# A minibinder for a GNAT acetyltransferase domain

The target is an acetyltransferase (GNAT) domain-containing protein from Cohaesibacter.

Target sequence: MDVEIKPFAKEKGDAFRTFLKQCWLDTYISEVGRSATDGLIRSMLGDGVHSLVPGRDEKAYLAYTGARLVGSIICAHRHHFLYVWGLYVAEDMQRRGLGCGLLDRAMMGLHVDTIVEVSVLQASKKARDFYDKLGFRQVGEERYDMGAGNPVPSFILQAPVAHIRNLVDR

Starting binder: MDVKIIKIDDNTIVVIKEVDEGKDDDGNDIYVVYLVFIFKLDNGELFLFRYVVIVDDDGNVEVRQFRPPTI

Predicted structure:
Amino acid sequence: MDVEIKPFAKEKGDAFRTFLKQCWLDTYISEVGRSATDGLIRSMLGDGVHSLVPGRDEKAYLAYTGARLVGSIICAHRHHFLYVWGLYVAEDMQRRGLGCGLLDRAMMGLHVDTIVEVSVLQASKKARDFYDKLGFRQVGEERYDMGAGNPVPSFILQAPVAHIRNLVDR
Amino acid sequence: MDVKIIKIDDNTIVVIKEVDEGKDDDGNDIYVVYLVFIFKLDNGELFLFRYVVIVDDDGNVEVRQFRPPTI
């Protein structure tokens, strides 16, 4: 099954936000509960005029099989850092290397010394295992307010582009 | 990259880190600033809340929390 990764275009915004909502429902209810998940959806995708996804400072890439949106990554390019979030793959398409493919696309053209940074829930063994296999290491911790006044703990993880590329190519 | 550190009280500091100038998808100039609030708990642990501030040439300011944890 062929998967095509394309840059986000504004006309795809509604479909993308629908995809993200479903990914958050599928992922976060079991990890942080319904209340926190509903808070995230409201804060990020609600009718608040300031809830842009992707934001003005961000780029996104979307993965398709045919016309079906099956994956996404959102990132912010900085001089020496790539901040990555919004890396989601449809549940039935997981474990096929699509997460690595999206990350590879987001890193395209970056200097090998560029640091990639993510934040992952401390409760999410699946996410932590994914980044651990790509050579990410913990450099800190933070709390993230999921929009319901219930901050959840996360790990801040980093890896150099060169390291990630070597492990993806295996 | 400029970093400014502001002590709020004995248990709280704010780090202001200017990130970059850029353009949004419509070609408008934007300026991006990271804010990091670092809190020291009674047990000595530190934890962070991180925010992004986006400012454009018209003086519009957007403040948002760093993005949620991801897969």

All structures and binding effects here are computed predictions, not experimental measurements.

## The binder's strands and C-terminal tail

Step 1. What happens when the binder has lysine in place of Gly22, tryptophan in place of Phe47 and asparagine in place of Thr70?

Prediction: Computed binding goes up, and this design becomes the baseline for further mutations. On strand 2, Lys22 gains a hydrogen bond to the backbone of target His77. On strand 4, the larger Trp47 ring covers target Pro151 as well as Arg143. In the tail, Asn70 gives up threonine's hydrogen bonds and rests against target Tyr88. Any of the three could account for the gain.

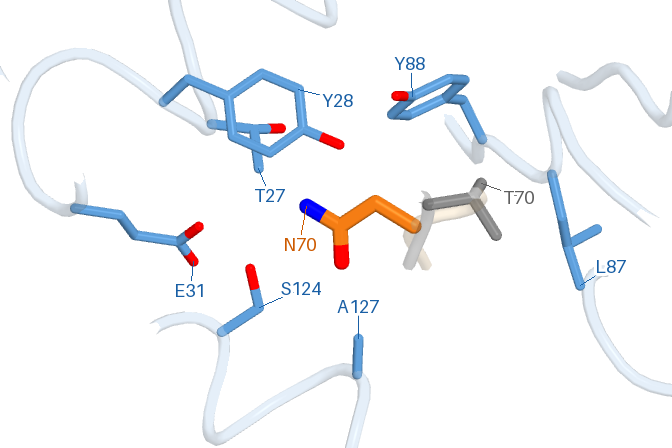
Asparagine (orange) in place of Thr70 (gray), with target Leu87, Tyr88 and Ser124 in blue. The close-ups each come from a single predicted structure, whose polar contacts are dashed; the text counts only contacts that most of the models share.

Step 2. What about serine in place of Glu18, glutamate in place of Asp26 and leucine in place of Glu62?

Prediction: The design is predicted to bind far worse, and no reliable complex emerges. In the baseline, binder Glu18 lies against target His79, Asp26 pairs with target Lys10, and Glu62 grazes target Leu52. Which mutation does the damage is unclear.

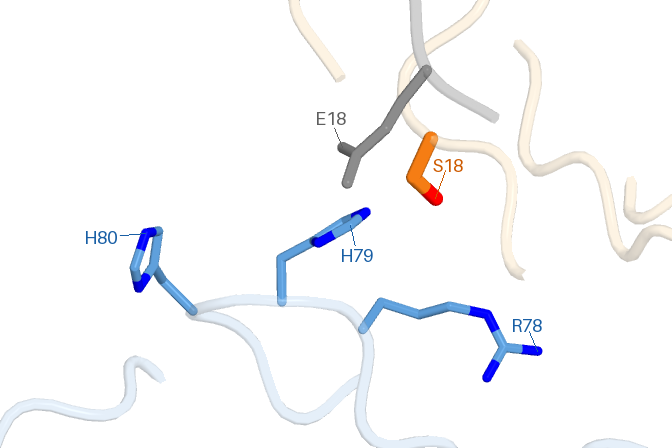
Serine in place of Glu18, with target Arg78, His79 and His80.

Step 3. How does the binder fare with valine in place of Asp20, methionine in place of Leu48 and phenylalanine in place of Arg64?

Prediction: It comes out behind in the prediction. Met48 keeps leucine's contacts, and Asp20 has little contact to lose. The likelier cost is on strand 5, where uncharged Phe64 cannot replace arginine's salt bridges to target Asp57 and Glu58.

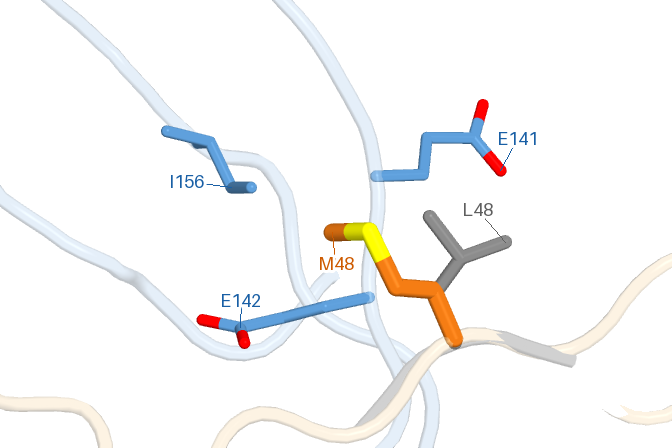
Methionine in place of Leu48, with target Glu141, Glu142 and Ile156.

Step 4. What follows from phenylalanine in place of Arg50, glutamine in place of Glu62 and methionine in place of Ile71?

Prediction: Predicted affinity falls sharply, and the binder cannot be placed with confidence. Losing Arg50's salt bridges to target Glu117 and Glu142 is a plausible cause, though Ile71's hydrophobic fit against target Leu87, Val89 and Phe130 may also suffer.

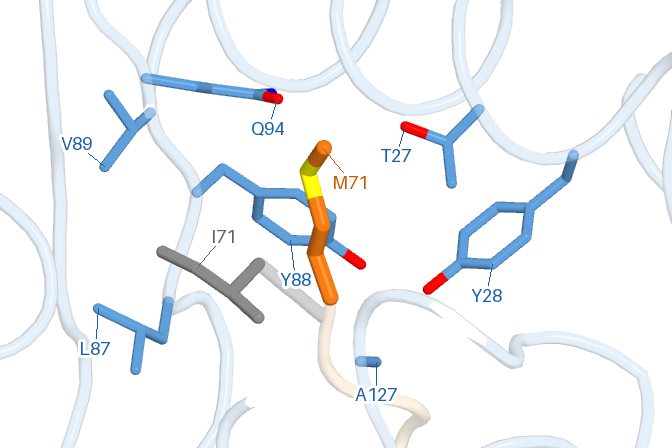
Methionine in place of Ile71, with target Leu87, Val89 and Ala127.

Step 5. What about glutamine in place of Lys22, glutamate in place of Trp47 and tyrosine in place of Ile54?

Prediction: Computed binding goes down steeply, leaving no trustworthy structure to inspect. Glutamate removes the ring that covers target Arg143 and Pro151, and tyrosine adds bulk where Ile54 meets target Asp57. Glutamine might also lose the hydrogen bond to target His77.

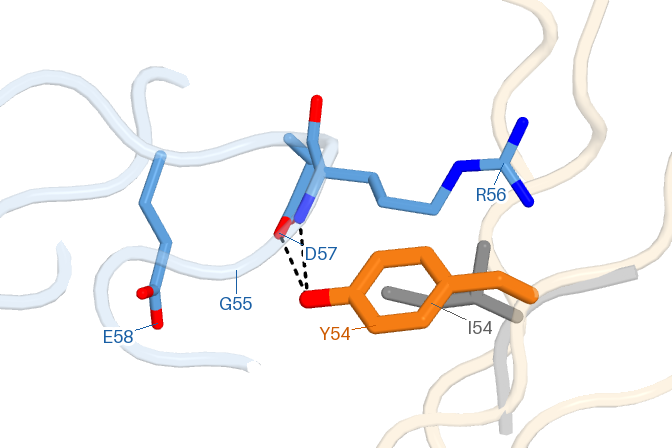
Tyrosine in place of Ile54, with target Arg56, Asp57 and Glu58.

## The tail around target Tyr83 and Trp85

Step 6. What does valine in place of Pro69 do alone?

Prediction: It is predicted to be about neutral, so proline stays. Both residues contact target Trp85 and Val118. Valine, which has the backbone NH that proline lacks, adds a main-chain hydrogen bond with target Ser119, but this brings no clear advantage.

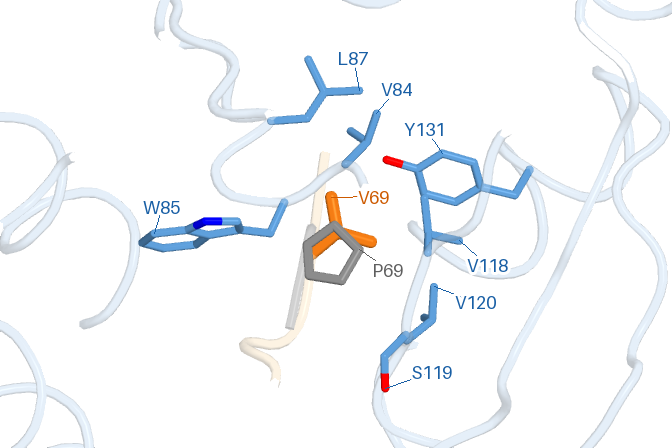
Valine in place of Pro69, with target Trp85, Val118 and Ser119.

Step 7. What does tyrosine in place of Phe66 do alone?

Prediction: Predicted affinity rises, and Tyr66 joins the baseline. Its ring, at the start of the tail, still lies against target Tyr83, while the added hydroxyl allows a hydrogen bond to target Arg78. Binder Pro68 also gains contact with target Trp85. Adding a polar group without sacrificing packing probably explains the benefit.

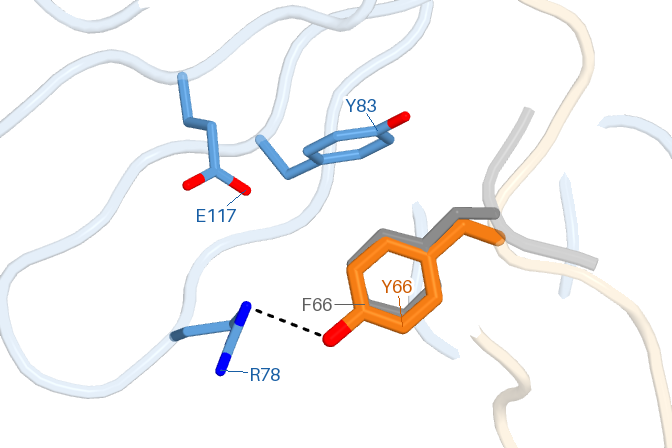
Tyrosine in place of Phe66, with target Arg78, Tyr83 and Glu117.

Step 8. What happens with histidine in place of Arg64, leucine in place of Pro68 and glutamine in place of Ile71?

Prediction: The design comes out far behind in the prediction, with no dependable bound arrangement. Histidine, shorter and mostly uncharged, seems a poor partner for target Asp57 and Glu58. Pro68's seat among target Leu40, Met44, Trp85 and Tyr144 is also at stake, as is Ile71's packing against target Tyr28.

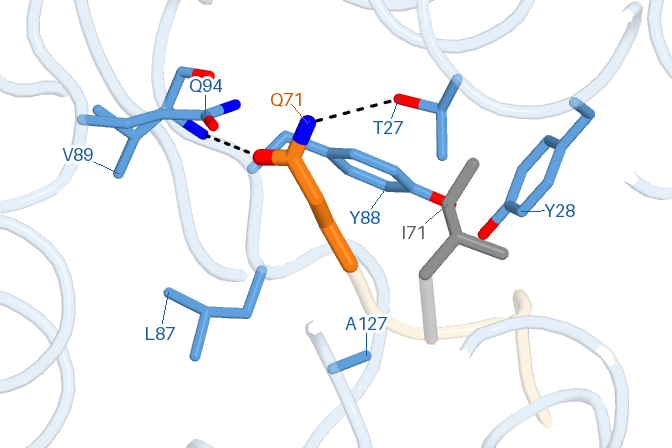
Glutamine in place of Ile71, with target Thr27, Tyr28 and Leu87.

Step 9. What if proline in place of Leu48 accompanies leucine in place of Pro68 and glutamine in place of Ile71?

Prediction: The combination is predicted to be strongly deleterious. Pro48 preserves the backbone hydrogen bond with target Arg143, which points suspicion at the tail. There, Leu68 leaves target Leu40, Met44 and Trp85, and binder Asn70 loses its main-chain pairing with target Ser119.

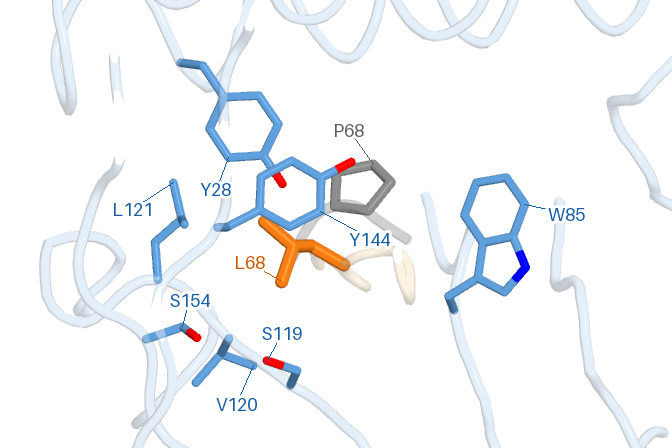
Leucine in place of Pro68, with target Trp85, Ser119, Leu121 and Tyr144.

Step 10. What about valine in place of Leu48, tyrosine in place of Arg67 and alanine in place of Pro68?

Prediction: Computed binding goes down a long way. Val48 keeps the backbone bond. Tyr67 still contacts target Met44 and Trp85 but lacks arginine's salt bridge to target Glu58 and hydrogen bond to target Leu52. Ala68 moves from proline's hydrophobic site to target Val120 and Leu121. Either tail mutation could be responsible.

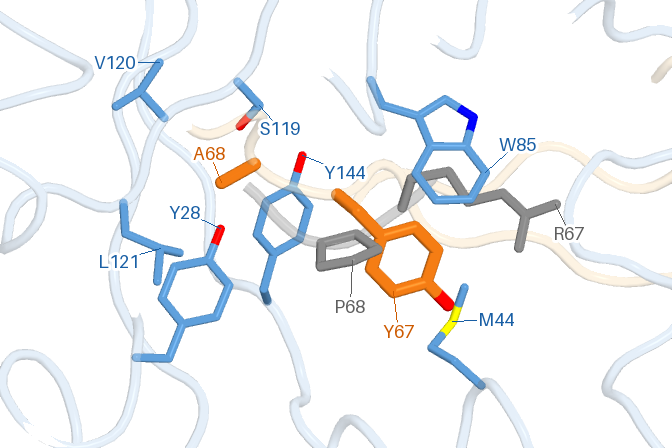
Tyrosine in place of Arg67 and alanine in place of Pro68, with target Met44, Trp85 and Leu121.

Step 11. How does the binder fare with threonine in place of Glu18, methionine in place of Arg67 and valine in place of Pro69?

Prediction: It is predicted to bind much worse, and it shifts on the target. Thr18 loses a salt bridge to target Arg78, and Met67 loses one to target Glu58, despite wider hydrophobic contact. Since Val69 alone is about neutral on an earlier baseline, the lost charge pairs are the likelier cause.

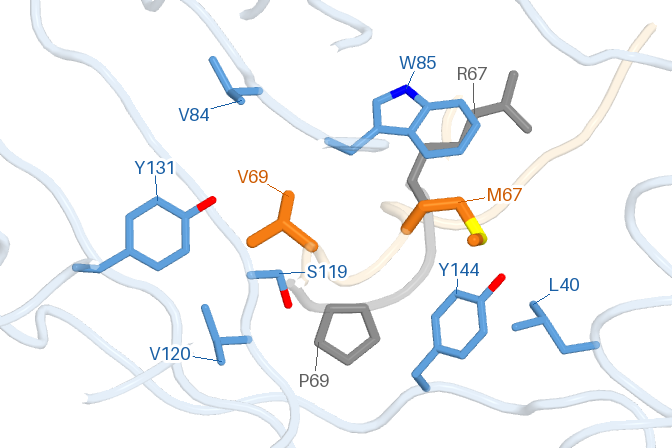
Valine in place of Pro69 and methionine in place of Arg67, with the old binder overlaid on the new pose and target Leu40, Trp85 and Ser119 drawn.

## The target's Gly55–Lys59 stretch and the binder's tail

Step 12. What does lysine in place of Asp25 do?

Prediction: Predicted affinity falls. Asp25, in the binder loop after strand 2, forms a salt bridge with target Lys59, whereas lysine only brushes target Arg56. A positive side chain probably makes a poor partner for these two basic residues.

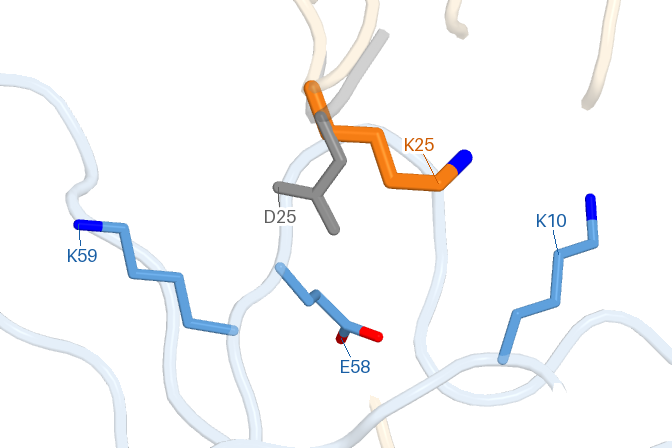
Lysine in place of Asp25, with target Lys10, Glu58 and Lys59.

Step 13. What about threonine in place of Ile13, asparagine in place of Asp25 and proline in place of Leu48?

Prediction: The design comes out ahead in the prediction, and all three mutations enter the baseline. Asn25, whose amide can both donate and accept, trades the salt bridge for hydrogen bonds to target Lys59 and the backbone of target Gly55, Arg56 and Glu58. Thr13 makes no lasting contact, and Pro48 keeps the bond with target Arg143. Asparagine looks the likeliest contributor, though it is not tested alone.

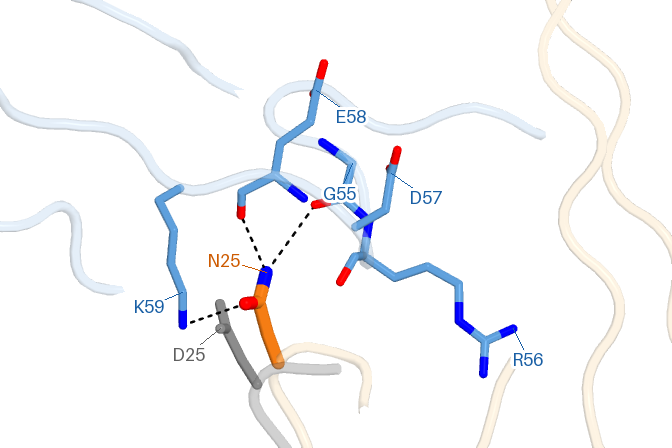
Asparagine in place of Asp25, with target Gly55 through Lys59.

Step 14. What follows from leucine in place of Pro68, alanine in place of Pro69 and glutamine in place of Ile71?

Prediction: Computed binding goes down. The tail finds new backbone hydrogen bonds, but Leu68 leaves target Leu40, Met44 and Trp85, Ala69 leaves target Leu121 and Tyr144, and Gln71 leaves target Thr27 and Tyr28. The new bonds apparently do not repay the lost packing.

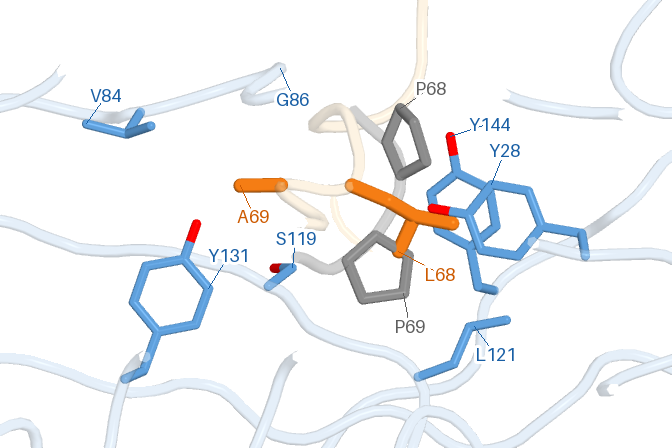
Alanine in place of Pro69 and leucine in place of Pro68, with the old binder overlaid on the new pose and target Tyr28, Ser119 and Tyr144 drawn.

Step 15. What does methionine in place of Ile30 do?

Prediction: The mutation is predicted to be deleterious. On strand 3, methionine presses against target Arg56 and Asp57, which isoleucine only skims. However, binder Asn25 loses its hydrogen bonds to target Gly55 and Arg56, suggesting that the longer side chain disturbs a more valuable interaction.

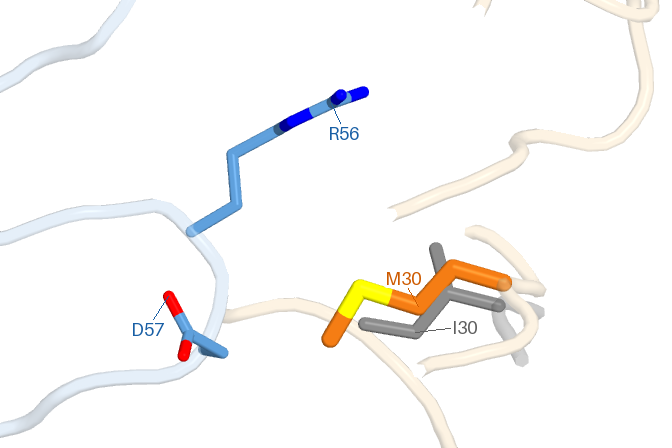
Methionine in place of Ile30, with target Arg56 and Asp57.

Step 16. What happens with isoleucine in place of Phe37, glycine in place of Arg67 and glutamine in place of Ile71?

Prediction: The design is predicted to bind worse. Binder position 37 makes no stable target contact either way, and Gln71 gains hydrogen bonds to target Thr27 and Val89. Gly67 surrenders arginine's contacts with target Met44, Leu52, Glu58 and Trp85, a likely source of the loss.

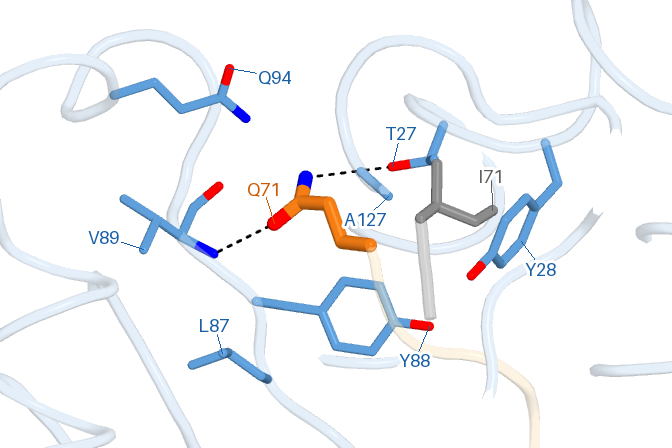
Glutamine in place of Ile71, with target Thr27, Tyr88 and Val89.

## The whole interface

The best design comes from step 13 and also carries the mutations of steps 1 and 7. It is predicted to bind far better than the start, with a confidently modelled interface.

Final binder: MDVKIIKIDDNTTVVIKEVDEKKDNDGNDIYVVYLVFIFKLDNGELWPFRYVVIVDDDGNVEVRQYRPPNI

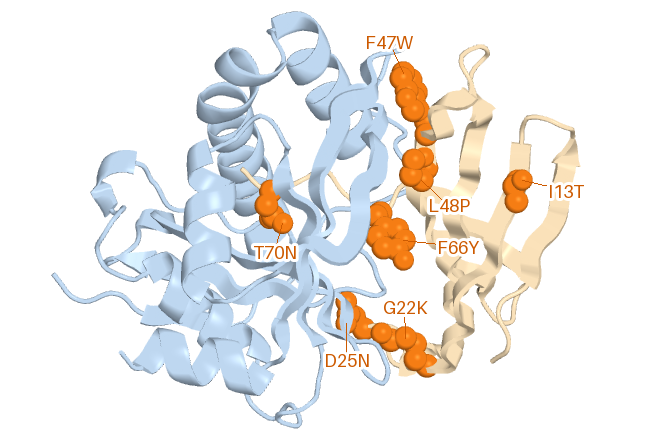
The final complex, with the target pale blue, the binder pale orange and the mutated side chains as orange spheres.

The predictions favor a tail with tyrosine at 66 against target Tyr83, arginine at 67 reaching target Glu58, and proline at 68 among target Leu40, Met44, Trp85 and Tyr144. Tyr66's hydrogen bond to target Arg78 is absent from the final model, so its importance is uncertain. Position 69 accepts proline or valine. Asn70 and Ile71 complete the tail, though neither position is tested alone.

Elsewhere, the favored designs point Arg50 and Arg64 at target carboxylates and Glu18 at target Arg78. They lay an aromatic ring at 47 over target Arg143 and Pro151, while position 48 binds mainly through its backbone. Facing target Gly55–Lys59, they use a small hydrogen-bonding residue at 25, with isoleucine at 30.

The predictions disfavor lysine at 25, methionine at 30, and combinations that remove the interface arginines or Pro68. Extra contacts seem to help most when they leave these existing interactions intact.